Researcher: The target is the PCI domain of eukaryotic translation initiation factor 3 subunit K from Aspergillus clavatus.

Target sequence: FDCYANLALLKLYQFNPHLLQAETATNILAKALTVFPSPAFSLCLALLPAHTQPFPTADADASQTSDFVESVQKLARLSTLLESAQYAQFWSTLNSDDLYADLVADVAGFEELVRIRIAVEVGKAFREINAEVLEQWFDLRSREALEKFVTEVCGWEVDKAGPNGTVVKVPSNKENE

Starting minibinder: SEELRAIIAQLQDVLRQAEAFIRRYEAQMAAAGDGGGLSDLEMQEYEFWFDLYGELQELLREVQEALRAQS

Predicted starting complex, target first:
Amino acid sequence: FDCYANLALLKLYQFNPHLLQAETATNILAKALTVFPSPAFSLCLALLPAHTQPFPTADADASQTSDFVESVQKLARLSTLLESAQYAQFWSTLNSDDLYADLVADVAGFEELVRIRIAVEVGKAFREINAEVLEQWFDLRSREALEKFVTEVCGWEVDKAGPNGTVVKVPSNKENE
Amino acid sequence: SEELRAIIAQLQDVLRQAEAFIRRYEAQMAAAGDGGGLSDLEMQEYEFWFDLYGELQELLREVQEALRAQS
């Protein structure tokens, strides 16, 4: 009975309003994006009542929780894009709407943390990547910013000699061999 | 009531999983022998799980107290 779940939610809110306040819950979900790949986001999402999850059920109290439900759905979309390695789409989605930016605004260093996490995943999967692709995957708007990030933060090499453009080389490791 | 018991069970499950992540990182630090041994990214993830664990423990305590008050 979903009506009894609503009573339990109200009691949780009364006893720990910090955790169950909409802003606190969305900040926790946004922080969970910065530790991907990890079960953190899905575990935190599972604590929410069914009417606040990304696939709204019938009988949800939409008038009282609609902004919160929308916020959770937006964060879940970002999580799906990161977990499916759609990094260019992740950045374009994040930048498409001030609501996305507001949801992550309180997470210190959100964009840099996610960029570093993407770099770790890319370094596991590839030995060479075209620089234009990495500009999109890291959301770096200039070649100069890309080259600085990959050399200074990632420790990767830039090879400009190729006939089809600049290539970034990742050192060999157990996961990219 | 039954709603509170269900919430308690769900909180306990998430706490067990968070504790497993925390213990793994703490074992890694202990194996280093000097308290180091986590990369900056591993430390950031450890701190996330540690903070979440503390928040959910407090919530669990409050829900358990509410359940006792209903009996």
């Amino acid at each position: 009975f979903d009506c009894y779940a609503n009573l339990a939610l109200l009691k949780l809110y009364q006893f720990n309003p910090h955790l169950l306040q909409a802003e606190t819950a969305t900040n926790i979900l946004a922080k969970a994006l910065t530790v991907f790949p990890s079960p953190a986001f899905s575990l935190c999402l599972a604590l929410l009542p069914a009417h606040t999850q990304p696939f709204p059920t019938a009988d949800a109290d939409a008038s009282q929780t609609s902004d919160f439900v929308e916020s959770v759905q937006k964060l879940a979309r970002l999580s799906t894009l990161l977990e499916s390695a759609q990094y260019a789409q992740f950045w374009s989605t994040l930048n498409s709407d001030d609501l996305y930016a507001d949801l992550v605004a309180d997470v210190a260093g959100f964009e840099e943390l996610v960029r570093i996490r993407i770099a770790v995943e890319v370094g596991k999967a590839f030995r060479e990547i075209n620089a234009e692709v990495l500009e999109q995957w890291f959301d770096l708007r200039s070649r100069e910013a890309l080259e600085k990030f990959v050399t200074e933060v990632c420790g990767w090499e830039v090879d400009k000699a190729g006939p089809n453009g600049t290539v970034v080389k990742v050192p060999s490791n157990k996961e990219n061999e | 009531s039954e709603e509170l018991r269900a919430i308690i069970a769900q909180l306990q499950d998430v706490l067990r999983q968070a504790e497993a992540f925390i213990r793994r990182y703490e074992a890694q630090m202990a194996a280093a022998g000097d308290g180091g041994g986590l990369s900056d990214l591993e430390m950031q993830e450890y701190e996330f799980w540690f903070d979440l664990y503390g928040e959910l423990q407090e919530l669990l305590r409050e829900v358990q107290e509410a359940l006792r008050a209903q009996s």

Modeller: All structures and binding effects discussed here come from computation rather than measurement.

Researcher: Binder E45 rests against target V35 and forms a salt bridge with R117, while binder L56 lies on target L47. What effect does E45D+L56Y have?

Modeller: Predicted binding suffers, and no reliable pose emerges. The shorter aspartate may fail to reach the arginine, or tyrosine may be too bulky, but the two effects can't be separated. The starting design remains the baseline.

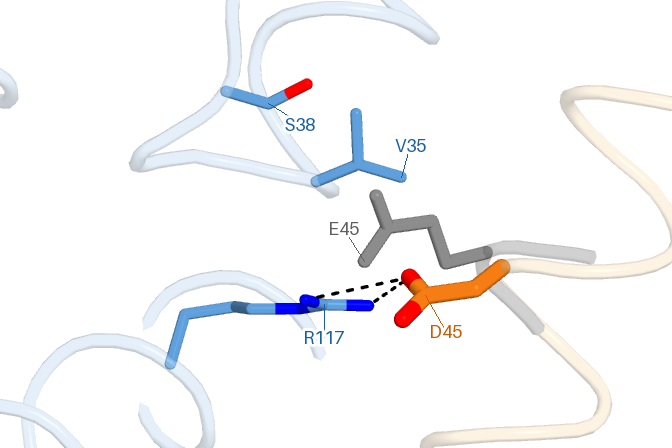
Binder E45D beside target V35, S38 and R117, with the old side chain gray, the new one orange and target residues blue. Here and below, any dashes link polar atoms that lie close in one sampled model; the discussion ignores those that don't recur across predictions.

Researcher: Binder L59 sits against target N16 and L19, and binder E62 grazes target F15 and N16. How does L59N+E62M compare with the baseline?

Modeller: It is predicted to bind more weakly, with an uncertain placement, and is dropped. Polar asparagine may give up leucine's hydrophobic packing, although the methionine could also contribute.

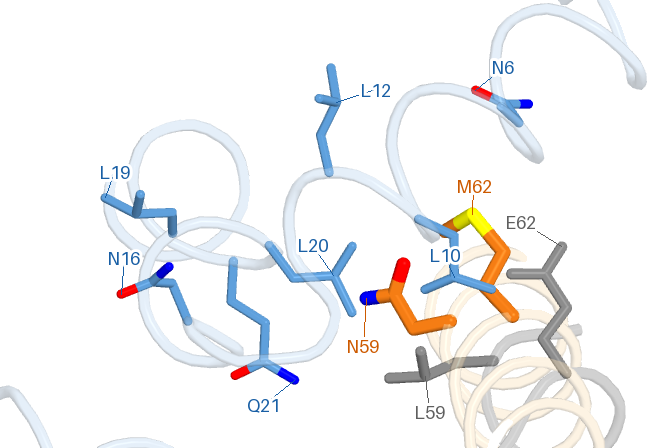
Binder L59N+E62M with nearby target residues including N16 and L19.

Researcher: Does L56V, which shortens the binder side chain lying on target L47, favour binding or disfavour it?

Modeller: Neither, the prediction suggests, so the baseline stands. Valine only brushes target L47, while binder W49 picks up target P39. Leucine's full reach seems dispensable here.

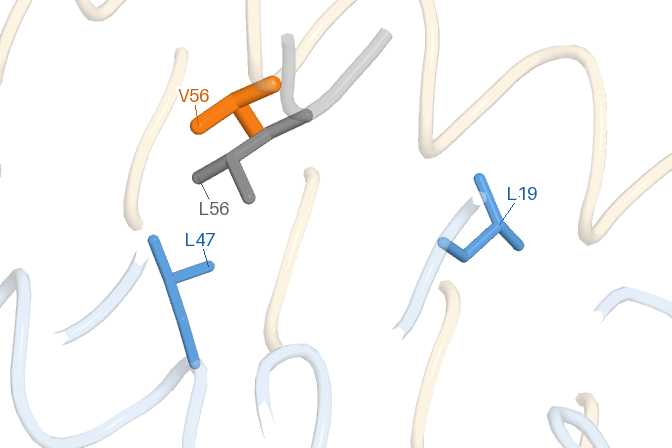
Binder L56V near target L19 and L47.

Researcher: F50, on the binder's second helix, has no consistent contact with the target. Would you expect F50L to destabilise the complex?

Modeller: No, the modelled complex is likely stabilised, and F50L joins the baseline. Leucine makes no lasting contact either, but binder E45 gains a hydrogen bond to target S38. The benefit may be indirect, through a small adjustment of the helix.

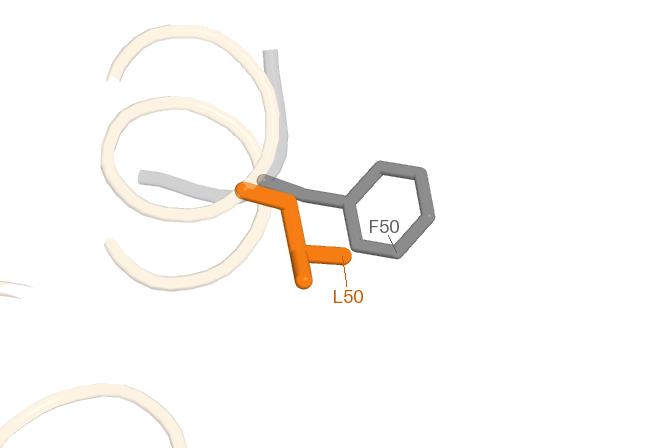
Binder F50L, with no target residue close enough to be drawn.

Researcher: In this baseline, E3 on the binder's first helix has no regular target partner. How does E3A affect binding?

Modeller: Computed binding suffers badly and the pose becomes uncertain, so E3 stays. The contacts don't explain this result.

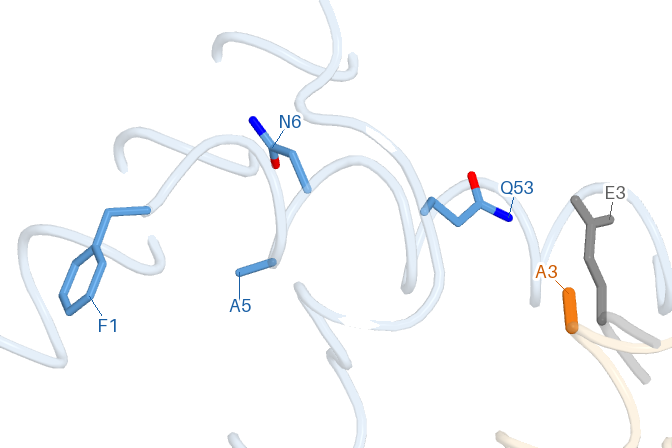
Binder E3A with target F1, A5, N6 and Q53.

Researcher: Binder E55 just reaches target L19 and I28. How does the E55W variant bind relative to the baseline?

Modeller: Far more weakly, by prediction, and it has no dependable pose. Those hydrophobic neighbours might welcome a nonpolar side chain, but tryptophan's rigid double ring may be too large for the space.

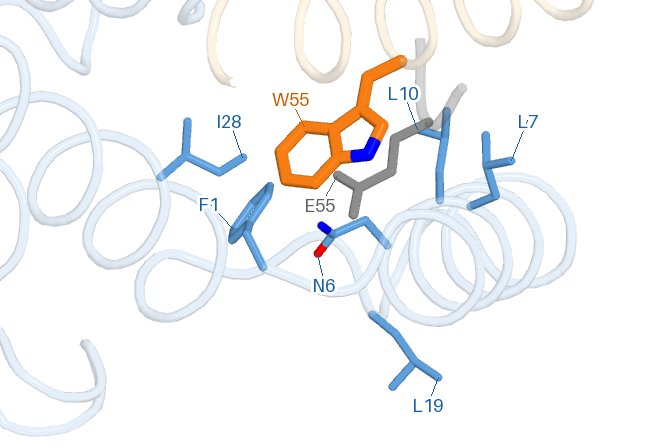
Binder E55W among target residues including L19 and I28.

Researcher: Binder L41 nestles against target I116 and R117, and its backbone hydrogen-bonds to that arginine. Is L41Y favourable or unfavourable?

Modeller: It strongly disfavours predicted binding, leaving no convincing placement. A longer, flat tyrosine probably can't sit where leucine does, and could displace the backbone from its hydrogen bond.

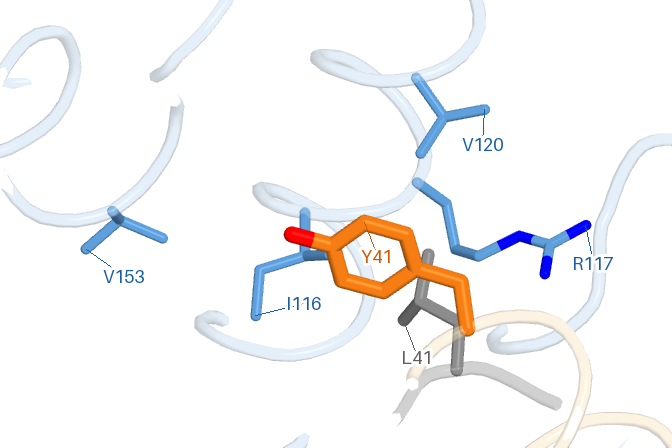
Binder L41Y beside target I116, R117, V120 and V153.

Researcher: Binder S1 is in a terminal loop without a consistent target contact, and binder V14 leans on target L47. Would S1W+V14I destabilise the complex?

Modeller: Yes, severe destabilisation is expected, and the pose is unresolved. Isoleucine's extra carbon may crowd the first helix against the target, but the tryptophan can't be ruled out.

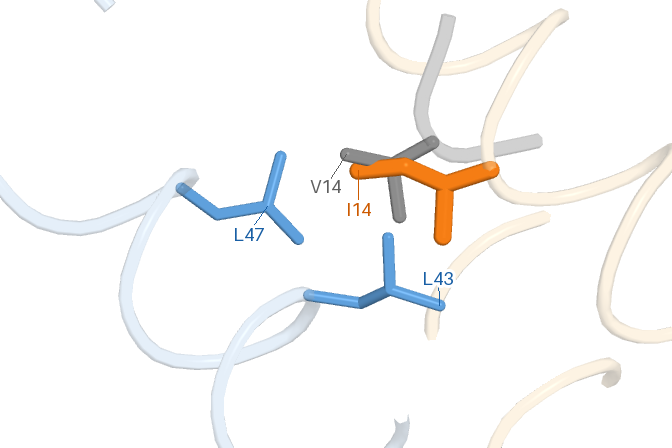
Binder V14I next to target L43 and L47.

Researcher: Binder Q44 hydrogen-bonds to the backbone and side chain of target T34 and to target R117, and rests on target L113. What does Q44I do?

Modeller: Predicted binding falls sharply. Isoleucine only skims target V35 and L113, and new packing between binder I7 and target L12 doesn't compensate. Glutamine's amide can both donate and accept hydrogen bonds, whereas a hydrocarbon side chain does neither, which likely explains the loss.

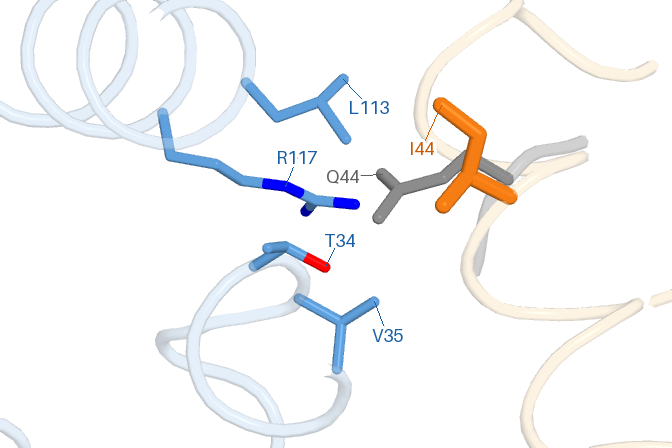
Binder Q44I with target T34, V35, L113 and R117.

Researcher: Returning to binder V14 and its contact with target L47, how does V14K compare with the baseline?

Modeller: It is modelled as binding much more weakly. Lysine still meets target L47, but the binder shifts. A long, charged side chain probably suits this leucine-rich surface poorly, because burying a charge means stripping away its water.

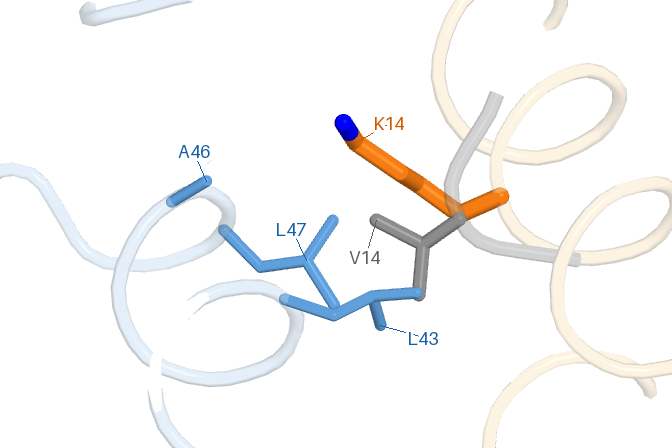
Binder V14K near target L43, A46 and L47.

Researcher: Binder L11 now only grazes target L47, and binder E62 hydrogen-bonds to target N16. Does L11Q+E62G help or hinder binding?

Modeller: It hinders it in the prediction. The pose moves and glutamine settles against target L47, while glycine keeps no stable contact. The lost hydrogen bond, glycine's tendency to loosen helices or the added polarity at position 11 could each be responsible.

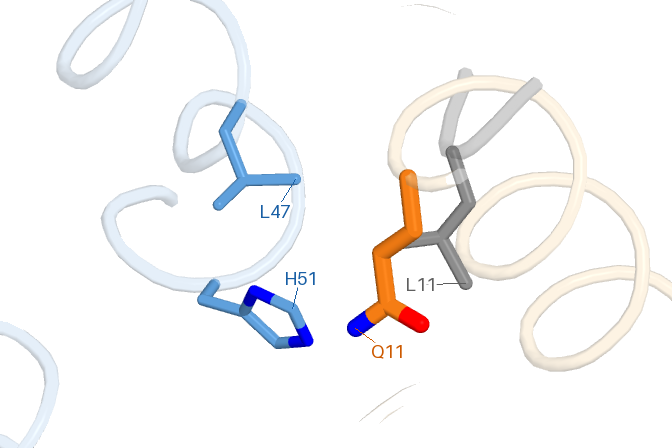
Binder L11Q beside target L47 and H51.

Researcher: Binder F21 covers target P39, and binder F48 sits among target K31, A32, V35 and A40. Would you expect F21V+F48V to make the complex less stable?

Modeller: Yes, it is predicted to be far less stable, with no trustworthy pose. Valines probably can't fill the space of the aromatic rings, though which loss matters more is unknown. The baseline still carries only F50L.

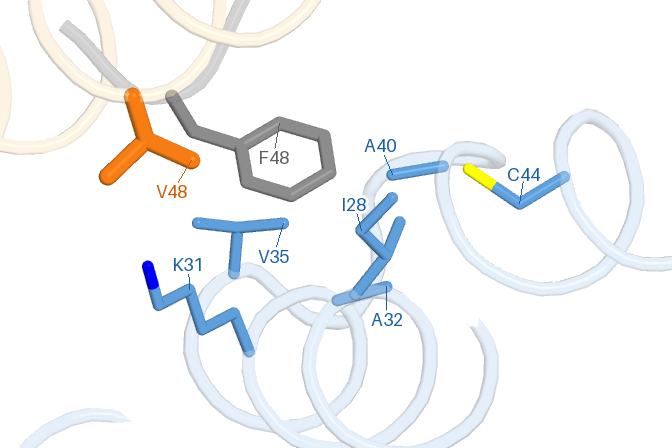
Binder F48V, laid onto the earlier design's pose, with target I28, K31, A32, V35, A40 and C44.

Researcher: Binder I7 lightly touches target L9, as binder E55 does target L19 and I28. What is the effect of I7R+E55M?

Modeller: Predicted binding improves, and both mutations enter the baseline. The binder repositions, with methionine packing against target I28 and arginine finding no consistent partner. Flexible, nonpolar methionine may fit where tryptophan seemingly can't, but neither mutation can be credited alone.

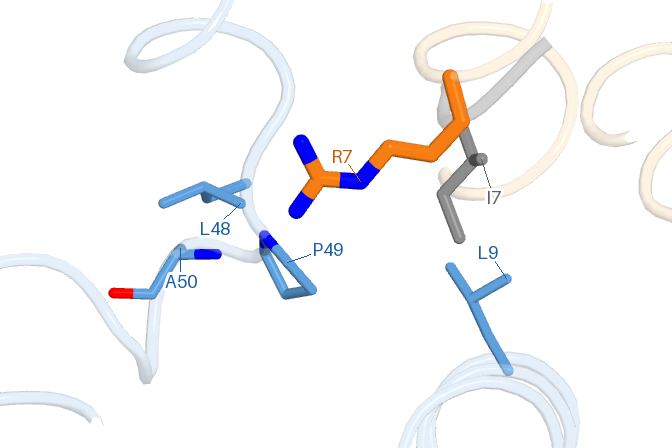
Binder I7R with target L9, L48, P49 and A50.

Researcher: Binder L56 still lies against target L47. How does L56A bind compared with this baseline?

Modeller: More tightly, according to the prediction, so it is kept. Alanine hardly reaches target L47, and the pose changes. Binder Q10, F48 and W49 gain packing with target A46, C44 and V35, respectively. Binder V14 leaves target L47, and hydrogen bonds are lost between binder L41's backbone and target R117, and between binder Q44 and target T34's backbone. Small, helix-friendly alanine may let the helices settle differently. Valine shows no such benefit, though on an earlier baseline.

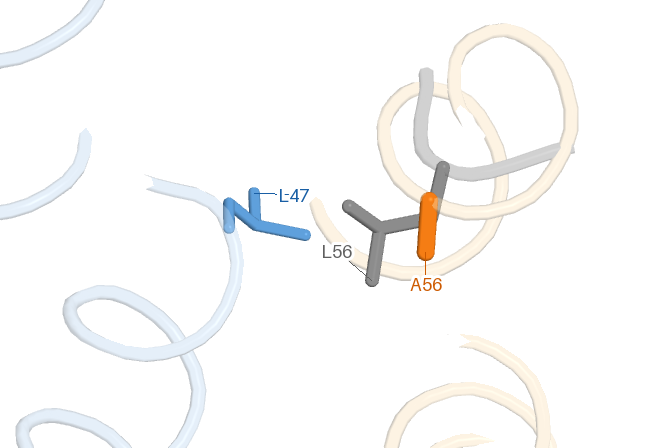
Binder L56A beside target L47.

Researcher: Binder E3 still lacks a regular target partner. Does E3A favour or disfavour binding in this background?

Modeller: Neither, it seems: predicted binding is about the same, and E3 stays. Alanine makes no lasting contact either. Its large penalty on the earlier baseline may reflect the surrounding sequence or uncertainty in the prediction.

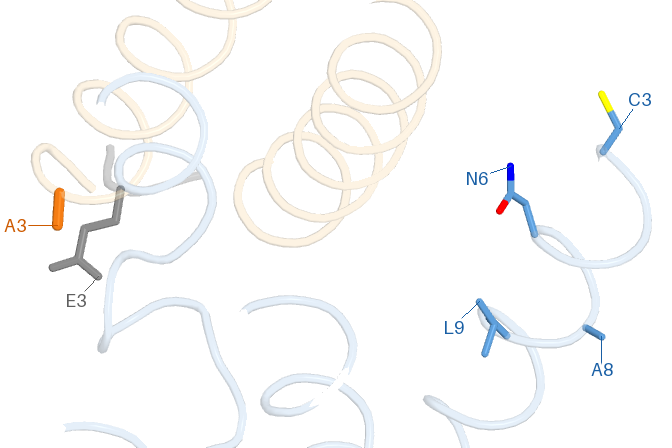
Binder E3A with target C3, N6, A8 and L9.

Researcher: Which design is best overall?

Modeller: The one carrying I7R+F50L+E55M+L56A. It is predicted to bind far better than the start, and its interface is modelled with confidence.

Its sequence: SEELRARIAQLQDVLRQAEAFIRRYEAQMAAAGDGGGLSDLEMQEYEFWLDLYGMAQELLREVQEALRAQS

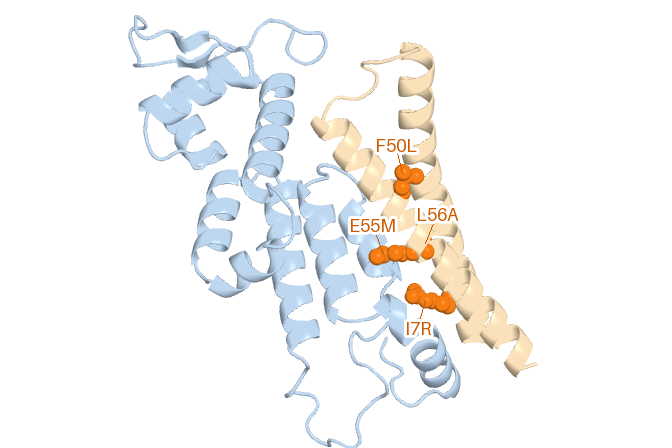
The whole final complex, with the target pale blue, the binder pale orange and side chains that differ from the start as orange spheres.

Researcher: What does this target want from a binder?

Modeller: The predictions favour a hydrophobic centre on the binder's second helix. Aromatic F48 and W49, together with L52, cover a target surface that includes I28, V35, A40, L43 and C44. Beside them, the preferred design has flexible, nonpolar M55 against target I28 and L47, a small alanine at 56, and L59 against target N16 and L47.

Polar contacts border that centre. Binder Q44 hydrogen-bonds to target T34, and acidic binder residues E45 and D51 form salt bridges with target R117 and K31, respectively. Binder L41 also rests against that arginine.

On the binder's first helix, compact V14 and Q17 meet target L43, and aromatic F21 covers target P39. In the final model, binder R7 also hydrogen-bonds to the backbone of target A46 and L47.

The predictions argue against large rings at binder positions 41 and 55, lysine at 14, and replacing Q44's amide with a hydrocarbon. Shrinking F21, F48 or E45, or making L59 polar, also looks unfavourable, though that evidence comes only from paired mutations.